# Side-chain substitutions in a minibinder against bacterial 3-dehydroquinate dehydratase

The starting design is a 63-residue minibinder modelled against bacterial 3-dehydroquinate dehydratase.

Target sequence: MKIFVINGPNLNLLGEREPEIYGNQTLPEIENIITEHAKKLNNVQIEFYQSNHEGEIIDALHSHRECDGIIINAGALTHSSTAISDALQSIDLPAIEVHLSNTNARSEEWRHHSYLSPVCWGVIMGFGHLSYTAALDLLYERLSR

Starting design: RRLRFRLIFYGEEEEEFDEEEEEEFLREEFPALFDEEFEDEDYDGVIVLPPRLALRPRRERAR

Predicted starting complex, target first:
Amino acid sequence: MKIFVINGPNLNLLGEREPEIYGNQTLPEIENIITEHAKKLNNVQIEFYQSNHEGEIIDALHSHRECDGIIINAGALTHSSTAISDALQSIDLPAIEVHLSNTNARSEEWRHHSYLSPVCWGVIMGFGHLSYTAALDLLYERLSR
Amino acid sequence: RRLRFRLIFYGEEEEEFDEEEEEEFLREEFPALFDEEFEDEDYDGVIVLPPRLALRPRRERAR
């Protein structure tokens, strides 16, 4: 089973910015935690990608159509990108939307709406890095029947 | 443990669940949330899933 974990804009700065919102863990540290969690599962391979550019995210989704599932944190593009939403729908893979923070608890009204959730199996947010590992559990349980 | 969250199923109102049954479901479905290595972390999160009927193991259809 191969799972593609994709992170959108500014997630390369995790651990440096707004730790009260996003925590102190860097993206490589989170990726390591996801990888270690996958070792507890049977025959799971994880591939990671991060980009600040909408088009690169779309291209990466297109080039990973052979994966079994997607874990996506599109950053702010979650709330603005119909193009990423269409890309997810077009590749027709099981996808889980994730966020480190609870976007519904944020003060900005625009953070409360997701263009991605309608094309995803589910949403997991507000658990820090556990949002990713919980998403992996959900995909694993549902795909490894 | 300080794992606080809301579990929402698409198309359903938030309802009071038996807390023990809900925790049992979450431990089975999301072992990562109960990993002892991260137990000291304090979270306030949301999990949104497909309707509960889609989450249950389907009994075999007649074959």

The binder's second strand pairs with a target strand, Val46 and Val48 forming backbone hydrogen bonds with target Met125 and Val123. Side chains from both binder strands gather around target Phe127, while the binder loop running from Phe30 through Phe38 lies across the target's helices.

All structures and binding effects described here come from computation and have yet to be tested by experiment. Each design is made from, and compared with, the best one so far, called the template.

## 1. Phe5Ile

Phe5Ile, in the binder's first strand, raises predicted affinity sharply and is carried forward. Both side chains rest against target Phe127, so the smaller, branched isoleucine may simply fit better beside that ring. Elsewhere, binder Glu41 gains a hydrogen bond to target His129.

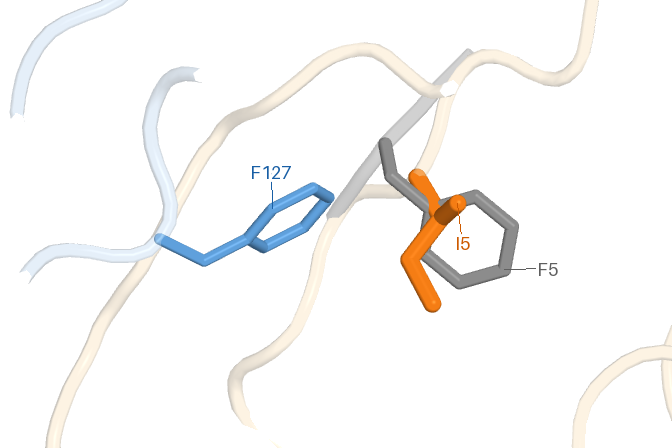
Phe5Ile beside target Phe127, with the old side chain in gray, the new in orange and target residues in blue. Throughout, dashed lines are the polar contacts of just the one model drawn; a bond that most other predictions lack is treated as absent in the text.

## 2. Tyr10Arg

The predicted effect of the loop substitution Tyr10Arg is positive, and it joins the template. Tyrosine only grazes target Ser117 and Val123 in the preceding design, whereas arginine hydrogen-bonds to the backbone of target Ser117, Cys120 and Trp121. Its long side chain ends in a group of hydrogen-bond donors well suited to exposed carbonyls, which probably explains the gain.

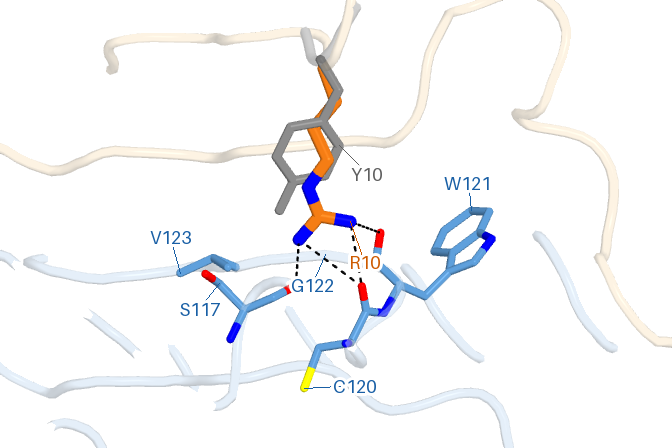
Tyr10Arg with target Ser117, Cys120, Trp121 and Val123.

## 3. Arg59Val

With Arg59Val, predicted affinity is essentially unchanged, and the template stands. The position lies in the binder's second helix, where neither side chain keeps in contact with the target.

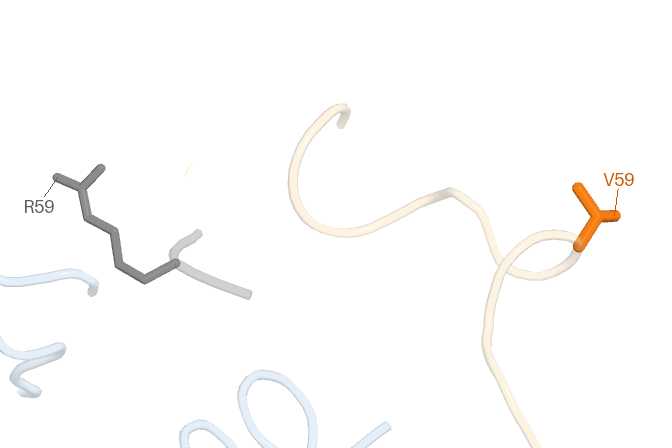
Arg59Val, with the old binder superimposed on the new pose and no target residue near enough to draw.

## 4. Pro50Tyr

Predicted affinity falls steeply with Pro50Tyr, so proline stays. Just beyond the second strand, it lies against target Trp121; the tyrosine design cannot be placed reliably. Proline's compact, rigid ring may shape this loop, but there are no dependable new contacts to confirm that.

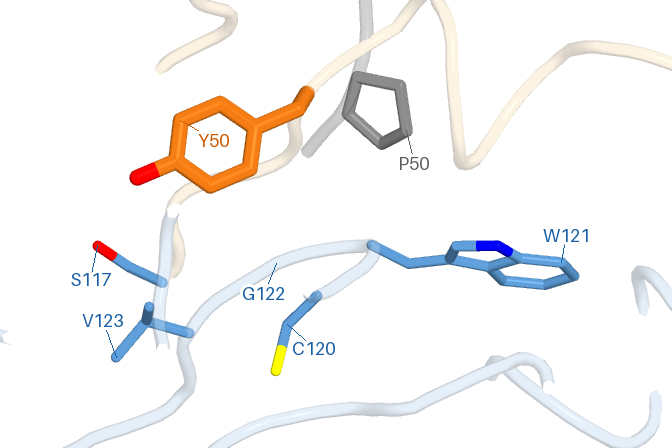
Pro50Tyr near target Ser117, Trp121 and Val123.

## 5. Gly45Ala

Gly45Ala, in the second strand, has a negative predicted effect and is not kept. Glycine skims target Met125, Gly126 and Phe127, while alanine presses against the latter two. Binder Asp44 gains a hydrogen bond to target Asn102, but binder Arg10 loses its bond to target Trp121, and binder Leu3 and Ala32 part from target Phe127 and His37, respectively. The added methyl may act as a wedge where the chains approach closely.

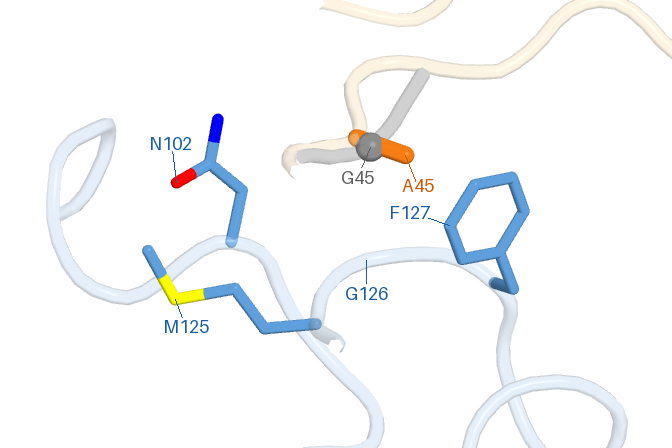
Gly45Ala with target Asn102, Met125, Gly126 and Phe127.

## 6. Ile5Phe and Asp44Glu

Together, Ile5Phe and Asp44Glu lower predicted affinity, and neither is retained. Phenylalanine still meets target Phe127, but binder Glu41 loses its hydrogen bond to target His129. Either acid at position 44 only brushes target Asn102 and Gly126. Given design 1, the return to phenylalanine is the likelier cause.

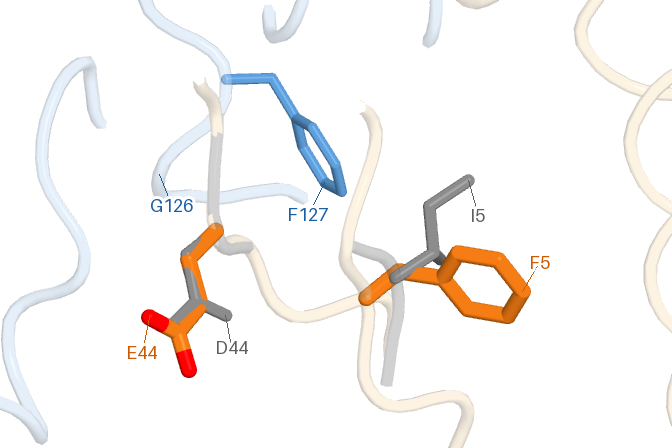
Ile5Phe and Asp44Glu with target Gly126 and Phe127.

## 7. Glu29Val and Tyr43His

Predicted affinity rises with Glu29Val and Tyr43His, and both enter the template. In the second strand, tyrosine lies against target Phe127, Gly128 and Leu130; histidine keeps only the Phe127 contact but adds a hydrogen bond to that residue's backbone. Position 29, in the first helix, makes only glancing contact, though valine removes a negative charge near target Asp137 and Glu141. Either change could outweigh the packing lost by binder Leu3 and Leu33, and this design cannot separate them.

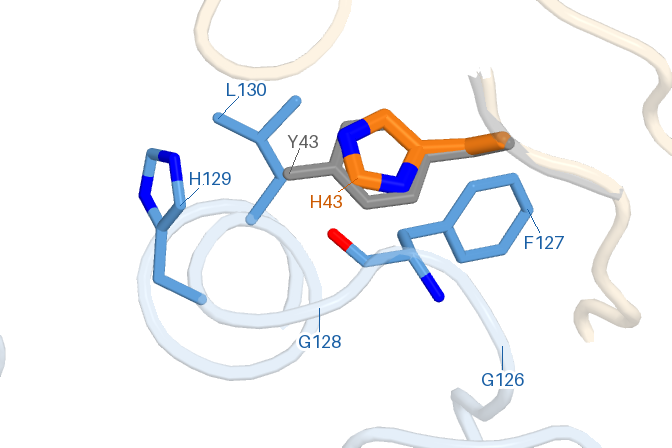
Tyr43His with target Phe127, Gly128 and Leu130.

## 8. Ala32Ser and His43Tyr

The pair Ala32Ser and His43Tyr has a negative predicted effect and is set aside. In the loop, serine preserves alanine's contacts and adds hydrogen bonds to target Thr133, Ala134 and Asp137. Tyrosine regains its broader packing but gives up the bond to the backbone of target Phe127. The new hydrogen bonds may not repay the cost of removing a hydroxyl from water, although either substitution could be responsible.

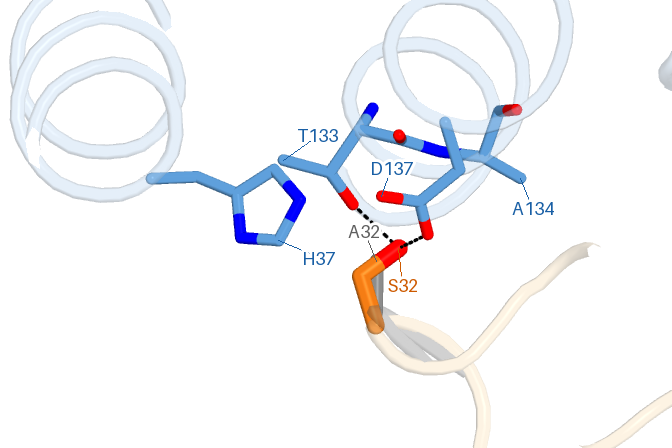
Ala32Ser with target His37, Thr133, Ala134 and Asp137.

## 9. His43Tyr and Gly45Ala

Combining His43Tyr with Gly45Ala causes a large fall in predicted affinity, leaving the template in place. Tyrosine trades the hydrogen bond to target Phe127 for contact with target Leu130, and alanine again meets target Gly126 and Phe127. Binder Arg10 and Glu41 lose hydrogen bonds to target Trp121 and His129, respectively. The substitutions face the same target loop and may compound each other.

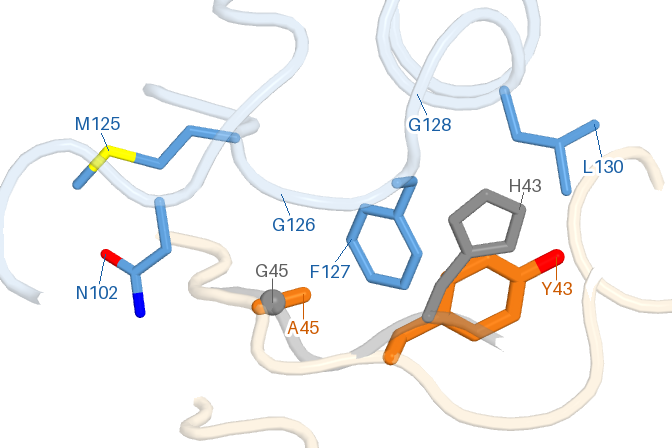
His43Tyr and Gly45Ala with target Gly126, Phe127 and Leu130.

## 10. Phe38Asp

Phe38Asp lowers predicted affinity and is discarded. The loop phenylalanine covers target Ile33, His129 and Leu130, whereas aspartate finds no lasting contact, and binder Glu41 also lets go of target His129. A short, charged side chain seems poorly matched to this largely nonpolar patch.

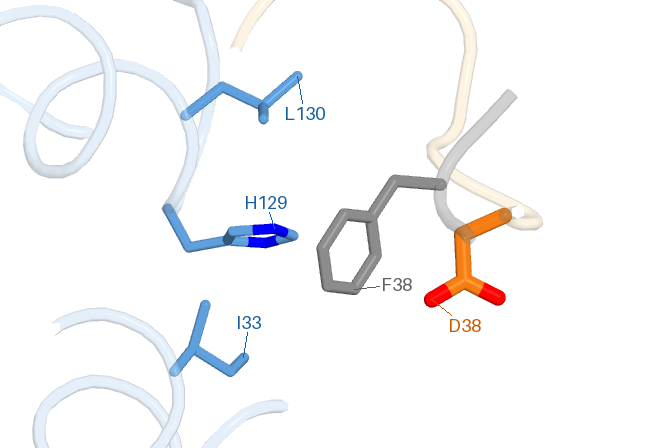
Phe38Asp with target Ile33, His129 and Leu130.

## 11. Phe38Ile

The predicted effect of Phe38Ile is also negative, so phenylalanine remains. Although hydrophobic, isoleucine fails to hold the same patch, and binder Glu41 again loses target His129. Taken with design 10, this suggests that the position needs the reach or flat face of the ring.

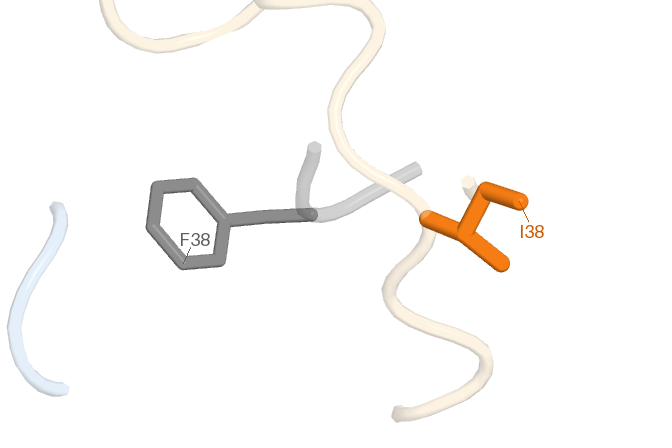
Phe38Ile, with the old binder overlaid on the new pose and no target residue close enough to show.

## 12. Asp44Asn and Arg52Glu

Asp44Asn with Arg52Glu leaves predicted affinity about level, and neither is adopted. Position 44 stays at the fringe of target Asn102 and Gly126. In the loop, binder Glu52 hydrogen-bonds to target Trp121, where arginine had no stable partner, and binder Leu53 replaces Leu55 against that ring. Binder Arg10, however, loses its bond to target Ser117, so gains and losses may cancel.

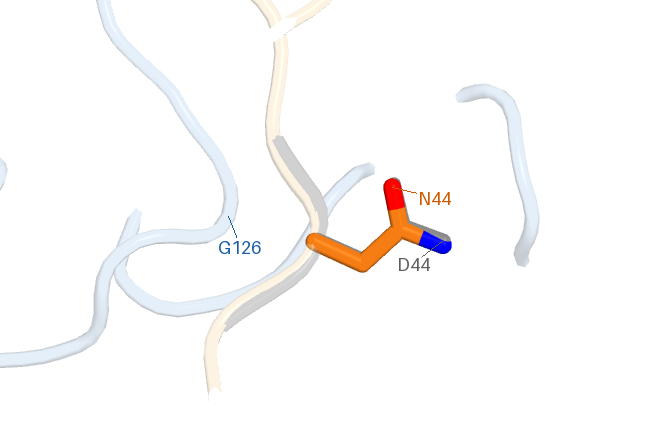
Asp44Asn beside target Gly126.

## 13. Phe30Tyr

Phe30Tyr has a strongly negative predicted effect and is rejected. The loop phenylalanine nestles against Ala134 and Leu138 on a target helix, while the tyrosine design yields no trustworthy binding geometry. This nonpolar site plausibly offers the added hydroxyl neither room nor a partner.

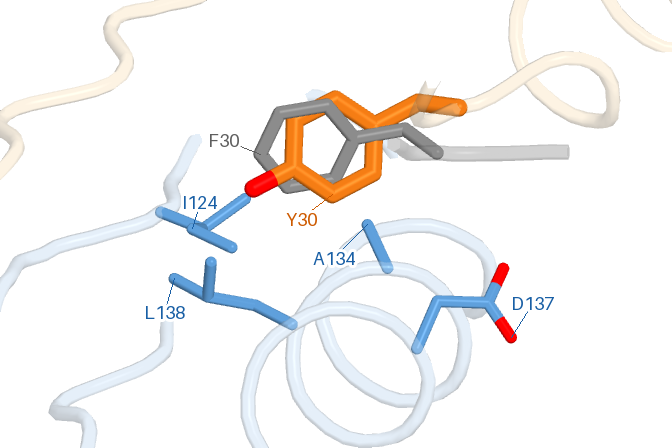
Phe30Tyr with target Ile124, Ala134, Asp137 and Leu138.

## 14. Val48Ile

Val48Ile makes no appreciable difference to predicted affinity, and valine is kept. Both second-strand residues touch target Val123 and pair with its backbone. That pairing uses main-chain atoms, and both side chains favor strands, which probably explains the tolerance.

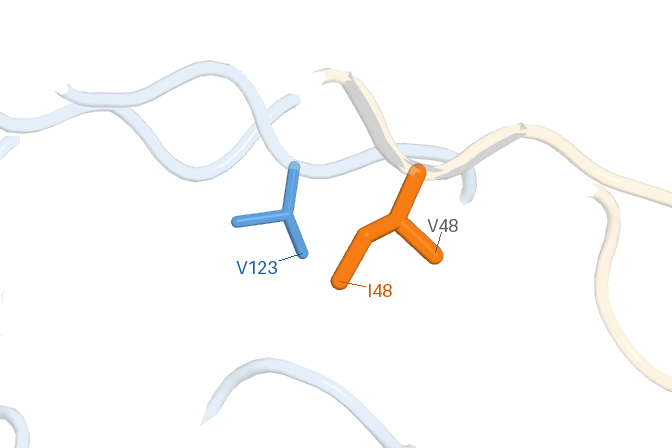
Val48Ile beside target Val123.

## 15. Ala32Ser and Gly45Ala

Predicted affinity drops sharply when Ala32Ser accompanies Gly45Ala, and the template is unchanged. Serine again adds hydrogen bonds around target Thr133, and alanine abuts target Gly126 and Phe127. Meanwhile, binder Phe38 loses target Ile33 and His129, and binder Glu41 loses its bond to the latter. Design 5 implicates alanine, but the share due to serine is unresolved.

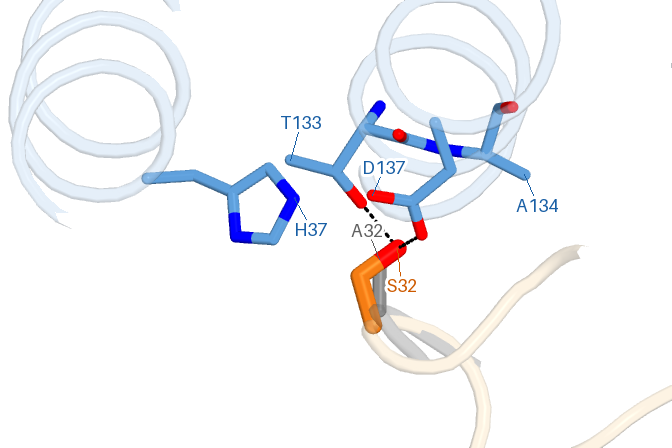
Ala32Ser among target His37, Thr133, Ala134 and Asp137.

## 16. Asp35Trp

With the loop substitution Asp35Trp, predicted affinity falls, so aspartate is retained. Its salt bridge to target Lys40 gives way to tryptophan lying against target His37 and Lys40. Binder Glu36 gains contacts with target His129 and Leu130, but binder Phe38 loses its whole patch. The bulky ring appears to cost both a charge pair and the loop's arrangement.

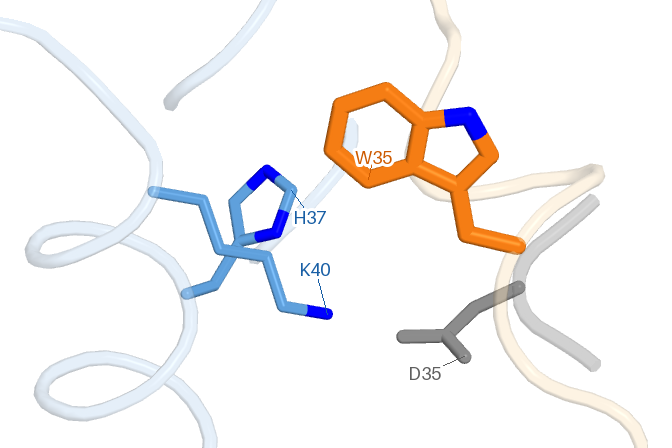
Asp35Trp with target His37 and Lys40.

## 17. His43Tyr and Leu53Tyr

For His43Tyr with Leu53Tyr, the predicted effect is negative, and neither goes forward. Loop position 53 makes no persistent target contact with either side chain. Binder Tyr43 spreads onto target Gly128 and Leu130 but lacks histidine's hydrogen bond to target Phe127, making it the more plausible cause.

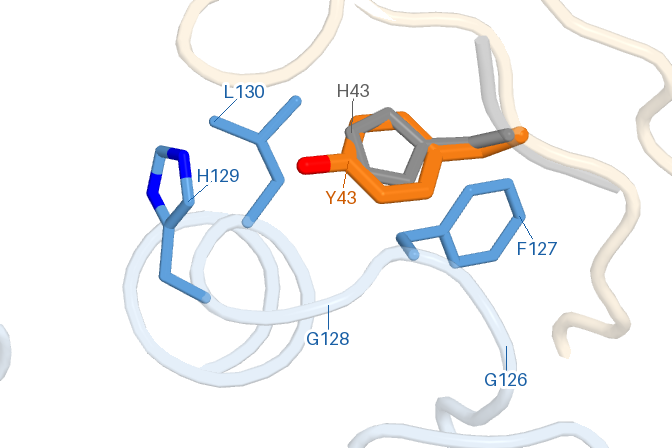
His43Tyr with target Phe127, Gly128 and Leu130.

## 18. Arg59Met

The predicted effect of Arg59Met is neutral, and arginine stays. As in design 3, neither side chain at this helix position engages the target consistently. Binder Phe30 gains contact with target Ile124 without evident benefit.

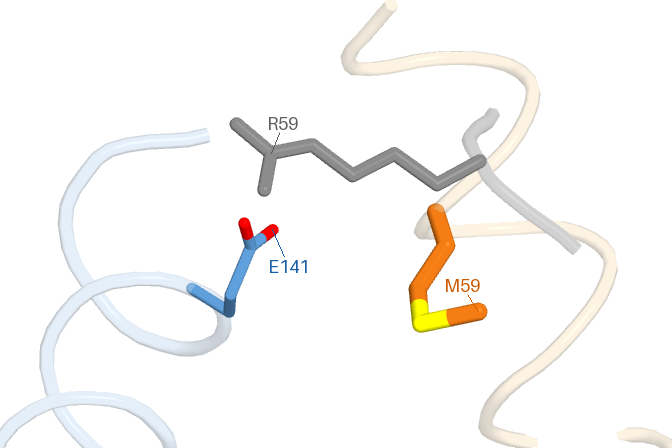
Arg59Met with target Glu141.

## 19. Asp44Asn and Gly45Ala

Asp44Asn and Gly45Ala together reduce predicted affinity greatly and are not kept. Light contacts become closer ones: the backbone of binder Asn44 hydrogen-bonds to target Asn102, and alanine bears on target Gly126 and Phe127. The binder shifts, however, with its Phe38 leaving target Ile33 and His129 and its Glu41 losing the bond to that histidine. This again fits a methyl acting as a wedge, though asparagine may contribute.

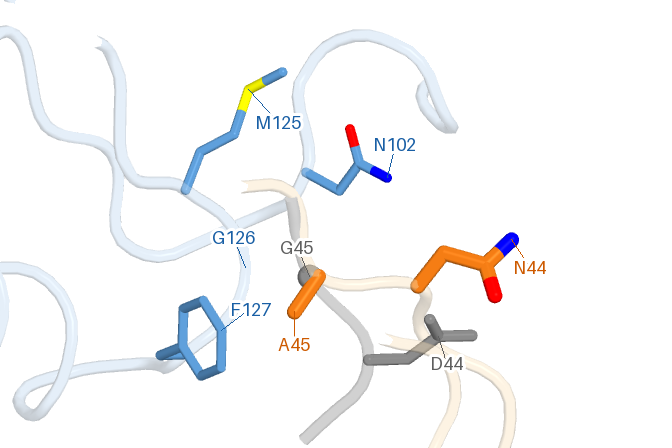
Gly45Ala and Asp44Asn with target Asn102, Met125, Gly126 and Phe127.

## The final design and what the target favors

Design 7 is the best overall, carrying Phe5Ile, Tyr10Arg, Glu29Val and Tyr43His. Its predicted affinity is far above that of the starting design, and its interface is modelled with confidence.

Final design: RRLRIRLIFRGEEEEEFDEEEEEEFLREVFPALFDEEFEDEDHDGVIVLPPRLALRPRRERAR

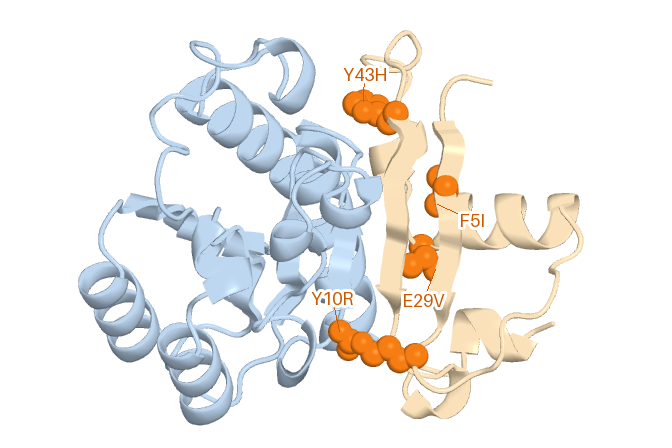
The final complex, with the target in pale blue, the binder in pale orange and side chains that differ from the start as orange spheres.

The predictions favor a binder strand that pairs with target Val123 and Met125, with valine or isoleucine at binder position 48, glycine at 45 and proline at 50. Around target Phe127, they prefer isoleucine to phenylalanine at binder position 5, alongside the binder's nonpolar Leu33 and Ile47. They also favor donors that reach the target backbone: arginine at binder position 10 and probably histidine at 43, although that position is never changed alone.

Across the target helices, the favored binder loop keeps phenylalanine at positions 30 and 38, aspartate at 35 opposite target Lys40, and glutamate at 41 bonded to target His129. Binder position 59 appears indifferent to the residues tried.

The predictions argue against tyrosine at binder positions 30 and 50, alanine at 45, tryptophan at 35, and aspartate or isoleucine at 38. Serine at 32 fares poorly too, though it is tried only in combination. Added local contact often accompanies lower predicted affinity when established contacts are lost elsewhere, so each substitution is best judged across the whole interface.